The target was an anti-sigma factor antagonist from unclassified Candidatus Omnitrophota, possibly a single domain of the protein.

Target sequence: MKIRQSDINGIKVLDVEGDVNMDNSQELRAVLKQLVKDGVKKLLVDLSGSNYIDSSCLATFIEMRKKMNEIDGNIYISSVSGKVKGIFEVSKVDTLFKIFSSKKEALEQI

Starting nanobody, numbered sequentially along the chain: QVQLQESGGGLVQPGGSLRLSCAASGLTLTNVFLSWYRQAPGKERELVATTFTGRDVTQYADSVKGRFTISRDNAKNTVSLQMNSLKPEDTAVYYCNLLRILYYEEYNYWGQGTQVTVSS

The two are predicted to dock like this:
Amino acid sequence: MKIRQSDINGIKVLDVEGDVNMDNSQELRAVLKQLVKDGVKKLLVDLSGSNYIDSSCLATFIEMRKKMNEIDGNIYISSVSGKVKGIFEVSKVDTLFKIFSSKKEALEQI
Amino acid sequence: QVQLQESGGGLVQPGGSLRLSCAASGLTLTNVFLSWYRQAPGKERELVATTFTGRDVTQYADSVKGRFTISRDNAKNTVSLQMNSLKPEDTAVYYCNLLRILYYEEYNYWGQGTQVTVSS
């Protein structure tokens, strides 16, 4: 798993490449926690490079949503399709997030 | 074989309380979402409360926030829903749900449901 960070139009963008599972979810969690600590108010996580996430990854997104809300920030998700889309739907995590079909769409609307 | 067994449902007056319990067997409760759903007559099943083992990620439907509390007991392999200040609109069949997505596999288990009726 690789995580690339960029800043686009005042939005912190994380591009996640590769599957997120039990063995590597702590790396993603650490990055997200640091961004909250740094006071990032607009965070977009793009999952176009990921074909799988597990329950630990879902829990991390929920945790970060709570932490972002505590600092009056927002976390958004983009490019959820295929298997990952099914995972969001079965867990109902898709009801907790603003999810965009693409990174481009997300950047235009945030 | 994983089995989920709900208990604690019943008839209660508005303003009353009930505690639902869900016993899990055949699975250790690790790396799982534990949730309560409900389904009222003529409505779709809706998420009421969810939590994940070992983390503070508990979420509630807006309609129950401040009134319901989900908790779990690892030693007893149970998850509970404390329901306070009950209203007629809380009347539904309540289902326990266990969801684990791990090692590219999905395990999604449901209990049989327990009826909660809030009526004077």
């Amino acid at each position: 798993m690789k995580i690339r960070q960029s800043d686009i139009n005042g939005i912190k963008v994380l591009d996640v490449e590769g599957d997120v599972n039990m063995d590597n979810s702590q790396e993603l969690r650490a990055v997200l926690k640091q961004l909250v600590k740094d006071g990032v108010k607009k965070l977009l996580v793009d999952l176009s490079g990921s074909n799988y996430i597990d329950s630990s990854c879902l829990a991390t997104f929920i945790e970060m949503r709570k932490k972002m809300n505590e600092i009056d920030g927002n976390i958004y998700i983009s490019s959820v399709s295929g298997k990952v889309k099914g995972i969001f739907e079965v867990s109902k995590v898709d009801t907790l997030f603003k999810i965009f079909s693409s990174k481009k769409e997300a950047l235009e609307q945030i | 074989q994983v089995q989920l067994q709900e208990s604690g449902g019943g008839l209660v007056q508005p303003g009353g309380s009930l505690r639902l319990s869900c016993a899990a067997s055949g699975l250790t409760l690790t790396n799982v979402f534990l949730s309560w759903y409900r389904q009222a007559p003529g409505k779709e099943r809706e998420l009421v409360a969810t939590t994940f083992t070992g983390r503070d990620v508990t979420q509630y439907a807006d309609s129950v926030k401040g009134r319901f509390t989900i908790s779990r007991d690892n030693a007893k392999n149970t998850v509970s829903l404390q329901m306070n200040s009950l209203k007629p609109e809380d009347t539904a069949v309540y289902y326990c749900n266990l969801l684990r997505i791990l090692y590219y596999e999905e395990y999604n288990y449901w209990g049989q449901g327990t009826q909660v009726t809030v009526s004077s």

All structures and effects reported here came from computational prediction, not from measurement.

The first design swapped the binder's asparagine 31 to phenylalanine, leucine 99 to aspartate and tyrosine 104 to histidine. Asn31 in CDR1 had grazed target Met22 and Ser55. In CDR3, Leu99 had rested on target Val90 and Ser91, and Tyr104 had hydrogen-bonded to target Asp19 and Tyr52. Against the starting nanobody, the variant lost heavily on predicted affinity. It could not be placed reliably on the target. Putting a charge beside a hydrophobic valine was one plausible cause.

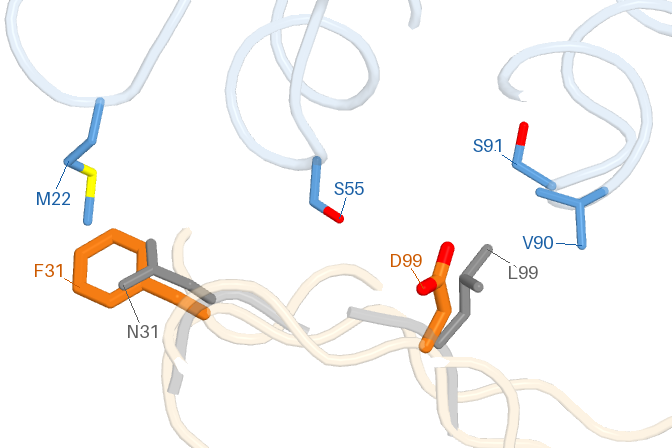
Leucine 99 to aspartate and asparagine 31 to phenylalanine, overlaid on the earlier pose near target Met22, Ser55, Val90 and Ser91, with old side chains gray, new ones orange and target residues blue. Dashes in these pictures mark polar contacts in a single prediction; the text counts only contacts that most of the models share.

The second design swapped phenylalanine 52 to proline in CDR2 and glutamate 105 to aspartate in CDR3. Phe52 had covered target Ser55 and Ala59, while Glu105 had only brushed target Tyr52. The computed verdict was sharply reduced binding. Pro52 reached only target Ala59, Asp105 made no lasting contact, and the pose shifted, with binder Asp56 losing its salt bridge to target Lys66. Proline, small and rigid, may have reshaped the loop.

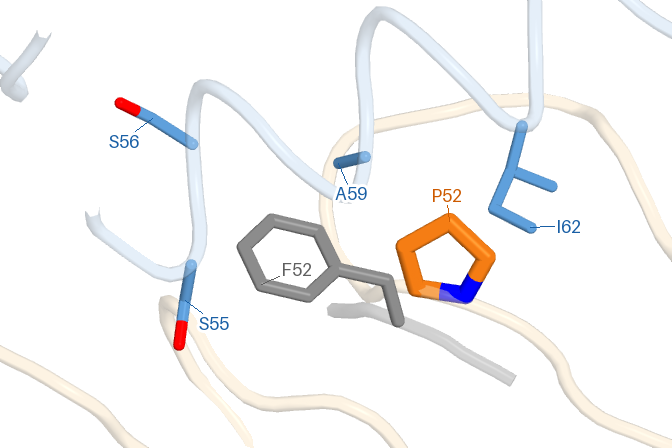
Phenylalanine 52 to proline, with target Ser55, Ser56, Ala59 and Ile62.

Next came arginine 55 to tyrosine, isoleucine 101 to methionine and asparagine 108 to serine. Arg55 in CDR2 had formed a salt bridge with target Glu63 and hydrogen bonds with target Ser56 and Thr60. In CDR3, Ile101 had lain against target Tyr52, Asp54 and Ile87, and Asn108 had skimmed target Val90. With these swaps, the modelled hold on the target loosened greatly. Tyr55 still formed hydrogen bonds, Met101 reached target Leu58, and Ser108 stayed peripheral. The missing salt bridge may have mattered, as may the loss of binder Leu99 and Glu106 contacts with target Val90.

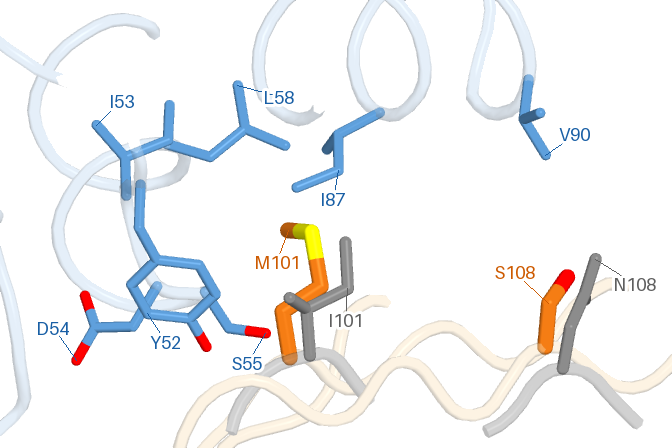
Isoleucine 101 to methionine and asparagine 108 to serine, with target Asp54, Leu58, Ile87 and Val90.

Two changes were then made to CDR2: phenylalanine 52 to tryptophan and arginine 55 to leucine. Both old residues had touched target Ala59, and Arg55 had paired with target Glu63 despite the like charge of target Arg29 nearby. The predicted outcome was a decline. Trp52 lost target Ser55, and Leu55 hardly engaged its neighbours. Leucine could supply neither charge nor hydrogen bonds, which probably outweighed any relief from repulsion.

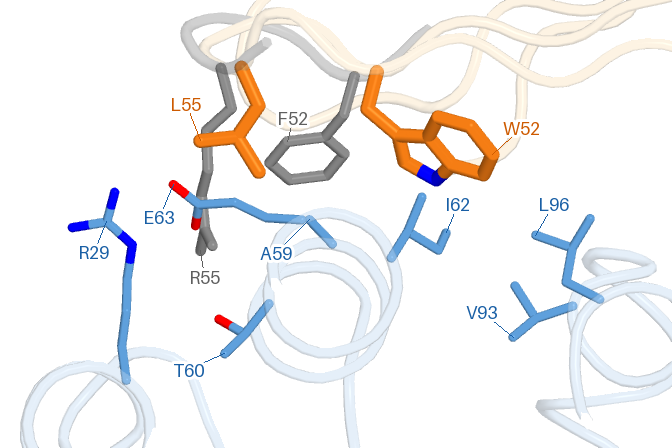
Arginine 55 to leucine and phenylalanine 52 to tryptophan, with target Arg29, Ala59, Thr60 and Glu63.

The fifth design swapped phenylalanine 33 to leucine, isoleucine 101 to phenylalanine and leucine 102 to alanine. Phe33 in CDR1 had spanned target Ser55, Leu58, Ala59 and Ile62. Ile101 had sat by target Tyr52, Asp54 and Ile87, and Leu102 on target Met22. Against the starting nanobody, the variant won on predicted affinity, and became the current lead. Leu33 touched only target Leu58, while Phe101 extended to target Leu58 and Val90 and kept its backbone bonds to target Ser55. The backbone of Ala102 bonded to target Tyr52. The ring at 101 may have filled the hydrophobic patch better, with the smaller Leu33 leaving it room, though no swap was tested alone.

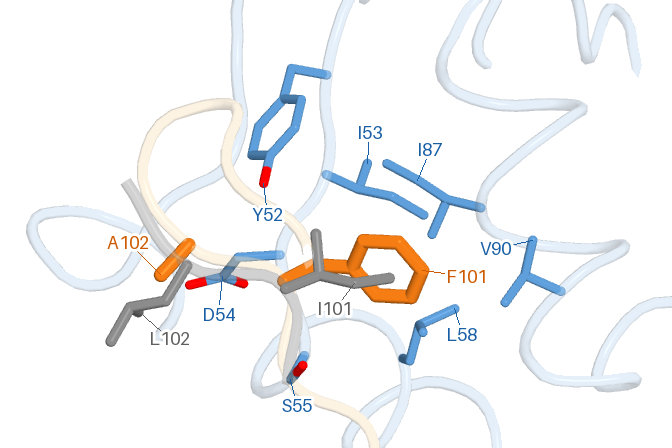
Isoleucine 101 to phenylalanine and leucine 102 to alanine, with target Tyr52, Leu58, Ile87 and Val90.

On that lead, the next design swapped phenylalanine 101 to serine and tyrosine 104 to arginine. Phe101 had covered target Leu58, Ile87 and Val90, and Tyr104 had engaged target Asp19 and Tyr52. The verdict was much weaker predicted binding. Ser101 hydrogen-bonded to target Tyr52 but reached none of those hydrophobic residues, and Arg104 found no stable partner. A new polar bond apparently could not replace two aromatic surfaces.

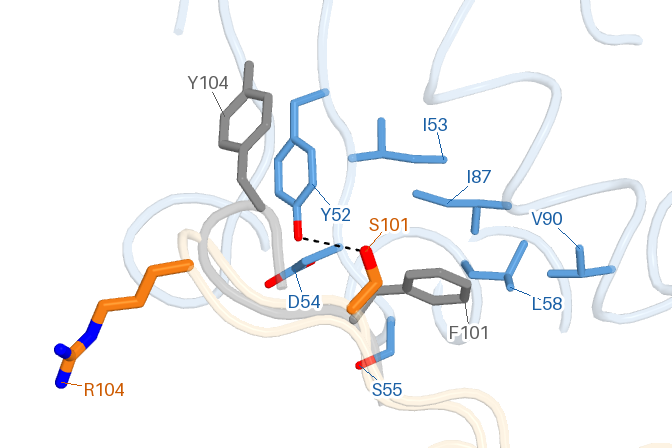
Phenylalanine 101 to serine and tyrosine 104 to arginine, with target Tyr52, Leu58, Ile87 and Val90.

The seventh design swapped valine 57 to isoleucine and asparagine 108 to methionine. Val57 in CDR2 had leaned on target Ile62 and Glu63, and Asn108 had lain at the edge of target Val90. The binder's computed hold loosened. Ile57 added target Ala59, and Met108 settled on target Val90 and Ser91, so the contacts did not explain the decline.

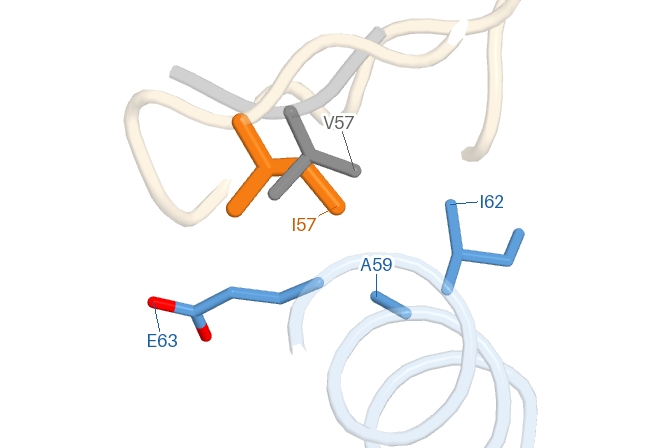
Valine 57 to isoleucine, with target Ala59, Ile62 and Glu63.

Three changes followed: threonine 50 to valine, threonine 58 to glutamate and phenylalanine 101 to valine. Both CDR2 threonines had grazed target Ile62, with Thr58 also near target Lys66, and Phe101 had occupied the hydrophobic patch. The expected outcome for binding was a decline. Val50 met target Ile62 and Glu58 formed a salt bridge with target Lys66, but Val101 fell short of target Leu58 and Val90. Binder Tyr104 also left target Asp19. The CDR3 losses probably exceeded the CDR2 gains.

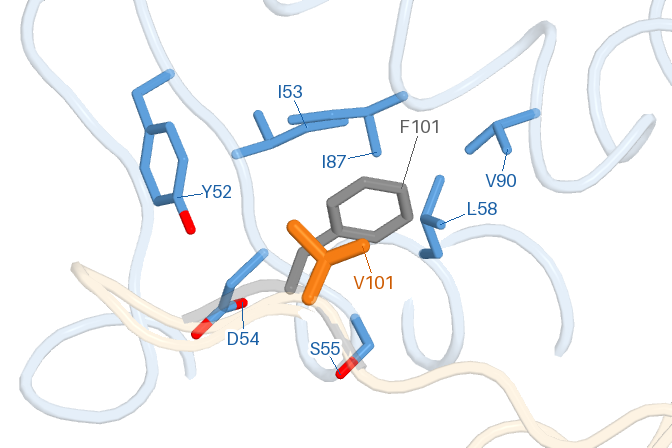
Phenylalanine 101 to valine, with target Asp54, Leu58, Ile87 and Val90.

The ninth design swapped phenylalanine 52 to tyrosine and glutamine 59 to phenylalanine, both in CDR2. Phe52 had covered target Ser55, Ser56 and Ala59. Gln59 had touched target Ile62 and Leu96 and hydrogen-bonded to target Arg65. Against the current lead, the variant won on predicted affinity, and both swaps were carried forward. Binder Tyr52 kept the same partners, Phe59 lay against target Arg65 and Leu96, and binder Asn31 gained a bond to the backbone of target Ser56. Tyrosine plausibly suited the serine-rich surface, and phenylalanine the leucine.

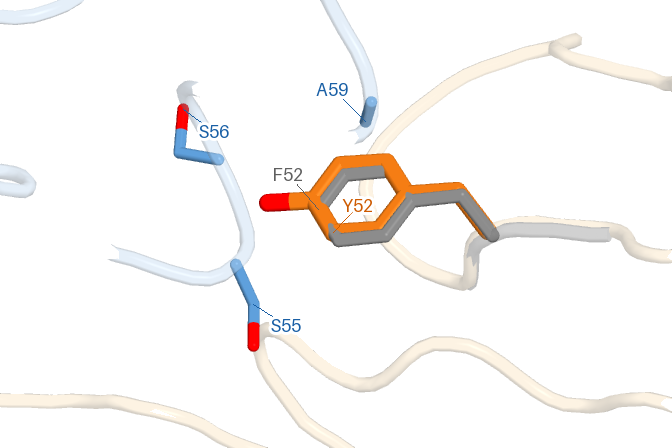
Phenylalanine 52 to tyrosine, with target Ser55, Ser56 and Ala59.

The tenth design swapped tyrosine 52 to phenylalanine, phenylalanine 59 to glutamine and alanine 102 to serine. The two rings had rested near target Ser55 and Leu96 respectively, and Ala102 had bonded through its backbone to target Tyr52. The modelled verdict was greatly reduced binding. Phe52 lost target Ser55, Gln59 lost target Arg65, and binder Phe101 slipped off target Val90. Undoing the previous gain probably explained part of the drop, and Ser102 may have added to it despite keeping the backbone bond.

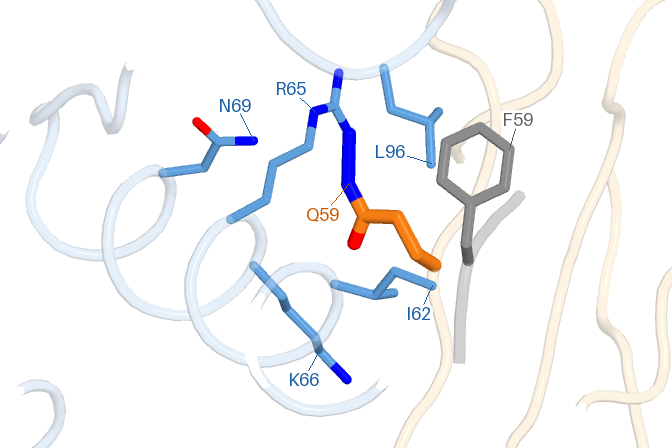
Phenylalanine 59 to glutamine, with target Ile62, Arg65, Lys66 and Leu96.

Next were leucine 33 to methionine, threonine 50 to histidine and phenylalanine 101 to tyrosine. Leu33 and Phe101 had shared target Leu58, and Thr50 had brushed target Ile62. The predicted hold on the target was essentially unchanged, and the current lead stayed. Met33 moved to target Ala59 and Ile62, and His50 touched target Ile62 and bonded to the backbone of target Ser91. Tyr101 kept target Ile87 but lost target Leu58 and Val90. Gains and losses may have cancelled.

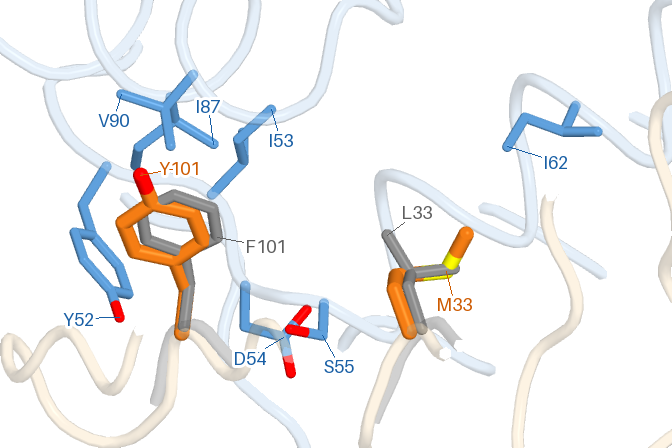
Phenylalanine 101 to tyrosine and leucine 33 to methionine, with target Asp54, Ile62, Ile87 and Val90.

Two changes were made to CDR3: phenylalanine 101 to isoleucine and asparagine 108 to phenylalanine. Phe101 had reached target Leu58, Ile87 and Val90, which Asn108 had only skimmed at Val90. The computed outcome was a decline. Ile101 gave up target Leu58 and Val90, while Phe108 took over target Val90 and Ser91 from binder Leu99. The added ring seemed to displace existing packing rather than extend it.

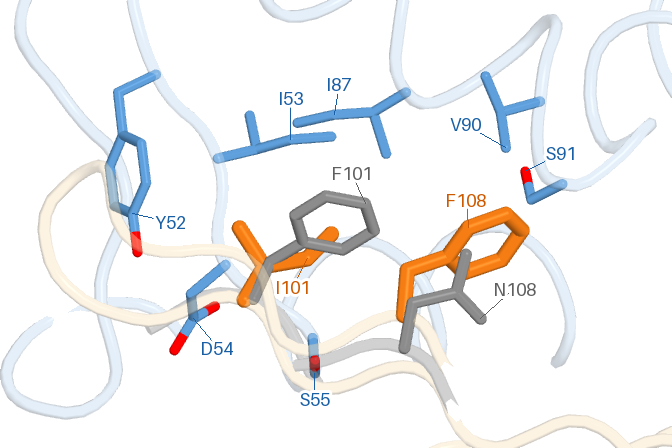
Phenylalanine 101 to isoleucine and asparagine 108 to phenylalanine, with target Ile87, Val90 and Ser91.

The thirteenth design swapped phenylalanine 59 to tyrosine and leucine 99 to tyrosine. Phe59 had lain on target Arg65 and Leu96, and Leu99 on target Val90 and Ser91. Against the current lead, the variant lost on predicted affinity. Tyr59 kept the same partners. Tyr99 stretched to target Leu58, while binder Phe101 lost target Asp54, Leu58 and Val90, suggesting that the two rings competed for space.

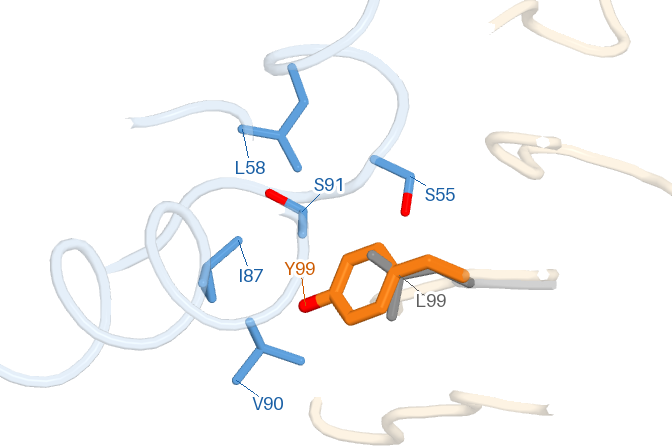
Leucine 99 to tyrosine, with target Leu58, Ile87, Val90 and Ser91.

The fourteenth design swapped valine 32 to alanine in CDR1 and glutamate 106 to tyrosine in CDR3. Val32 had made no consistent contact, and Glu106 had just reached target Val90. The verdict was improved predicted binding, and this design became the current lead. Tyr106 covered target Ile87 and Val90, a surface likely better suited to a ring than to a carboxylate. The backbones of binder Ala32 and Asn31 bonded to target Ser55 as Phe101 gave up its backbone pairing there, and Asn31 also bonded to target Asp54. The smaller alanine may have let CDR1 settle closer.

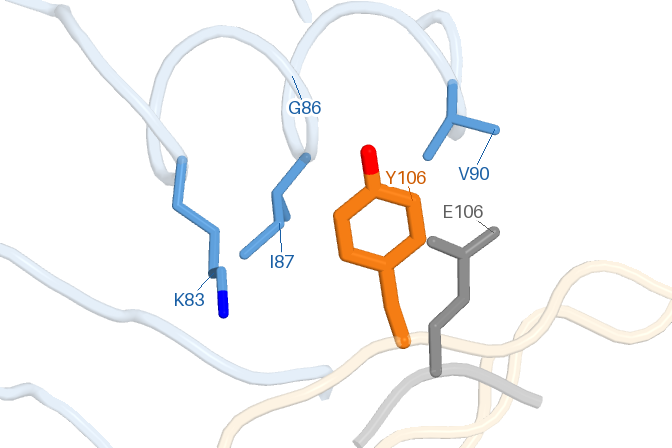
Glutamate 106 to tyrosine, with target Lys83, Gly86, Ile87 and Val90.

On that lead came tyrosine 104 to valine and tyrosine 106 to threonine. Tyr104 had touched target Tyr52 and made a backbone bond with target Lys83, and Tyr106 had covered target Ile87 and Val90. The modelled hold loosened. Neither replacement kept a steady contact, probably because both were too short to reach the target.

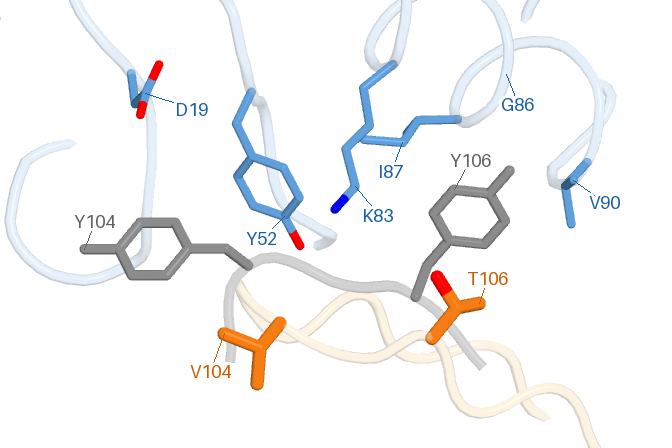
Tyrosine 106 to threonine and tyrosine 104 to valine, with target Tyr52, Lys83, Ile87 and Val90.

A further pair of changes was made: tyrosine 52 to lysine and leucine 99 to phenylalanine. Binder Tyr52 had covered target Ser55, Ser56 and Ala59, and Leu99 had sat on target Val90 and Ser91. The predicted outcome was a steep decline. The nanobody adopted a different pose, with Lys52 at target Val90 and Phe99 near target Leu58, Ile62 and Val93. Losing one ring and crowding in another may have undone the original fit.

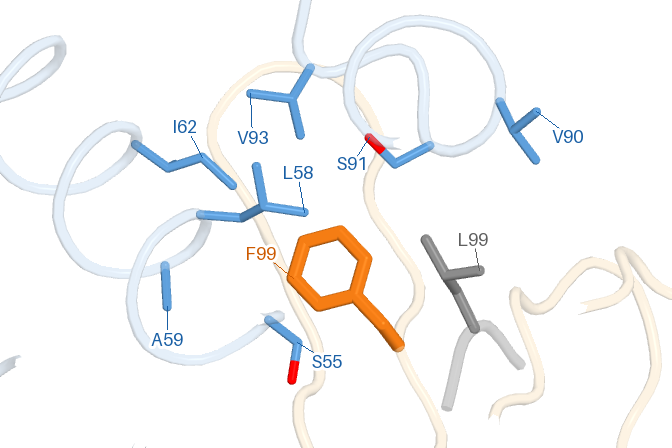
Leucine 99 to phenylalanine, with target Leu58, Ile62, Val90 and Val93.

The fourteenth design was the best overall, with a confidently modelled interface and far stronger predicted binding than the start. It carried Ala32, Leu33, Tyr52, Phe59, Phe101, Ala102 and Tyr106.

Final sequence: QVQLQESGGGLVQPGGSLRLSCAASGLTLTNALLSWYRQAPGKERELVATTYTGRDVTFYADSVKGRFTISRDNAKNTVSLQMNSLKPEDTAVYYCNLLRFAYYEYYNYWGQGTQVTVSS

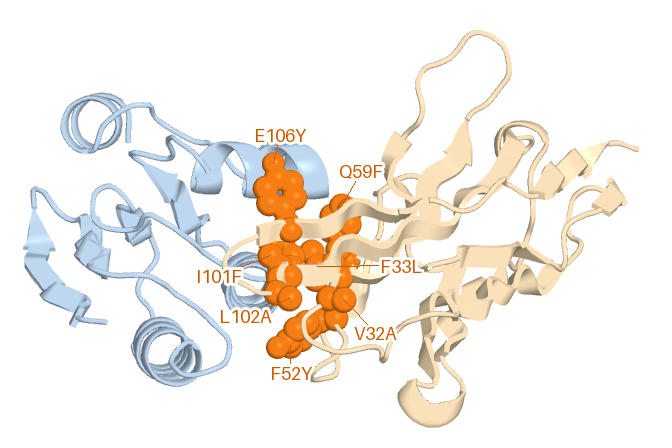
The final complex, with the target pale blue, the binder pale orange and side chains differing from the start as orange spheres.

Although swaps were never tested singly, the predictions favored hydrophobic cover of the target's Leu58, Ile87 and Val90, supplied by the binder's Phe101, Tyr106, Leu99 and Leu33. Along the target helix running from Ser55 to Arg65, they favored binder Tyr52 over the serines, Arg55 paired with target Glu63, and Phe59 reaching across to target Leu96. Small side chains at binder positions 32 and 102, hydrogen bonds from CDR1 to target Asp54 and Ser55, and binder Tyr104 against target Tyr52 completed the preferred interface. The predictions disfavored designs with a charge or a ring at binder position 99, a bulky hydrophobic residue at 108, no arginine at 55, or non-aromatic replacements for the rings at 52, 101, 104 and 106.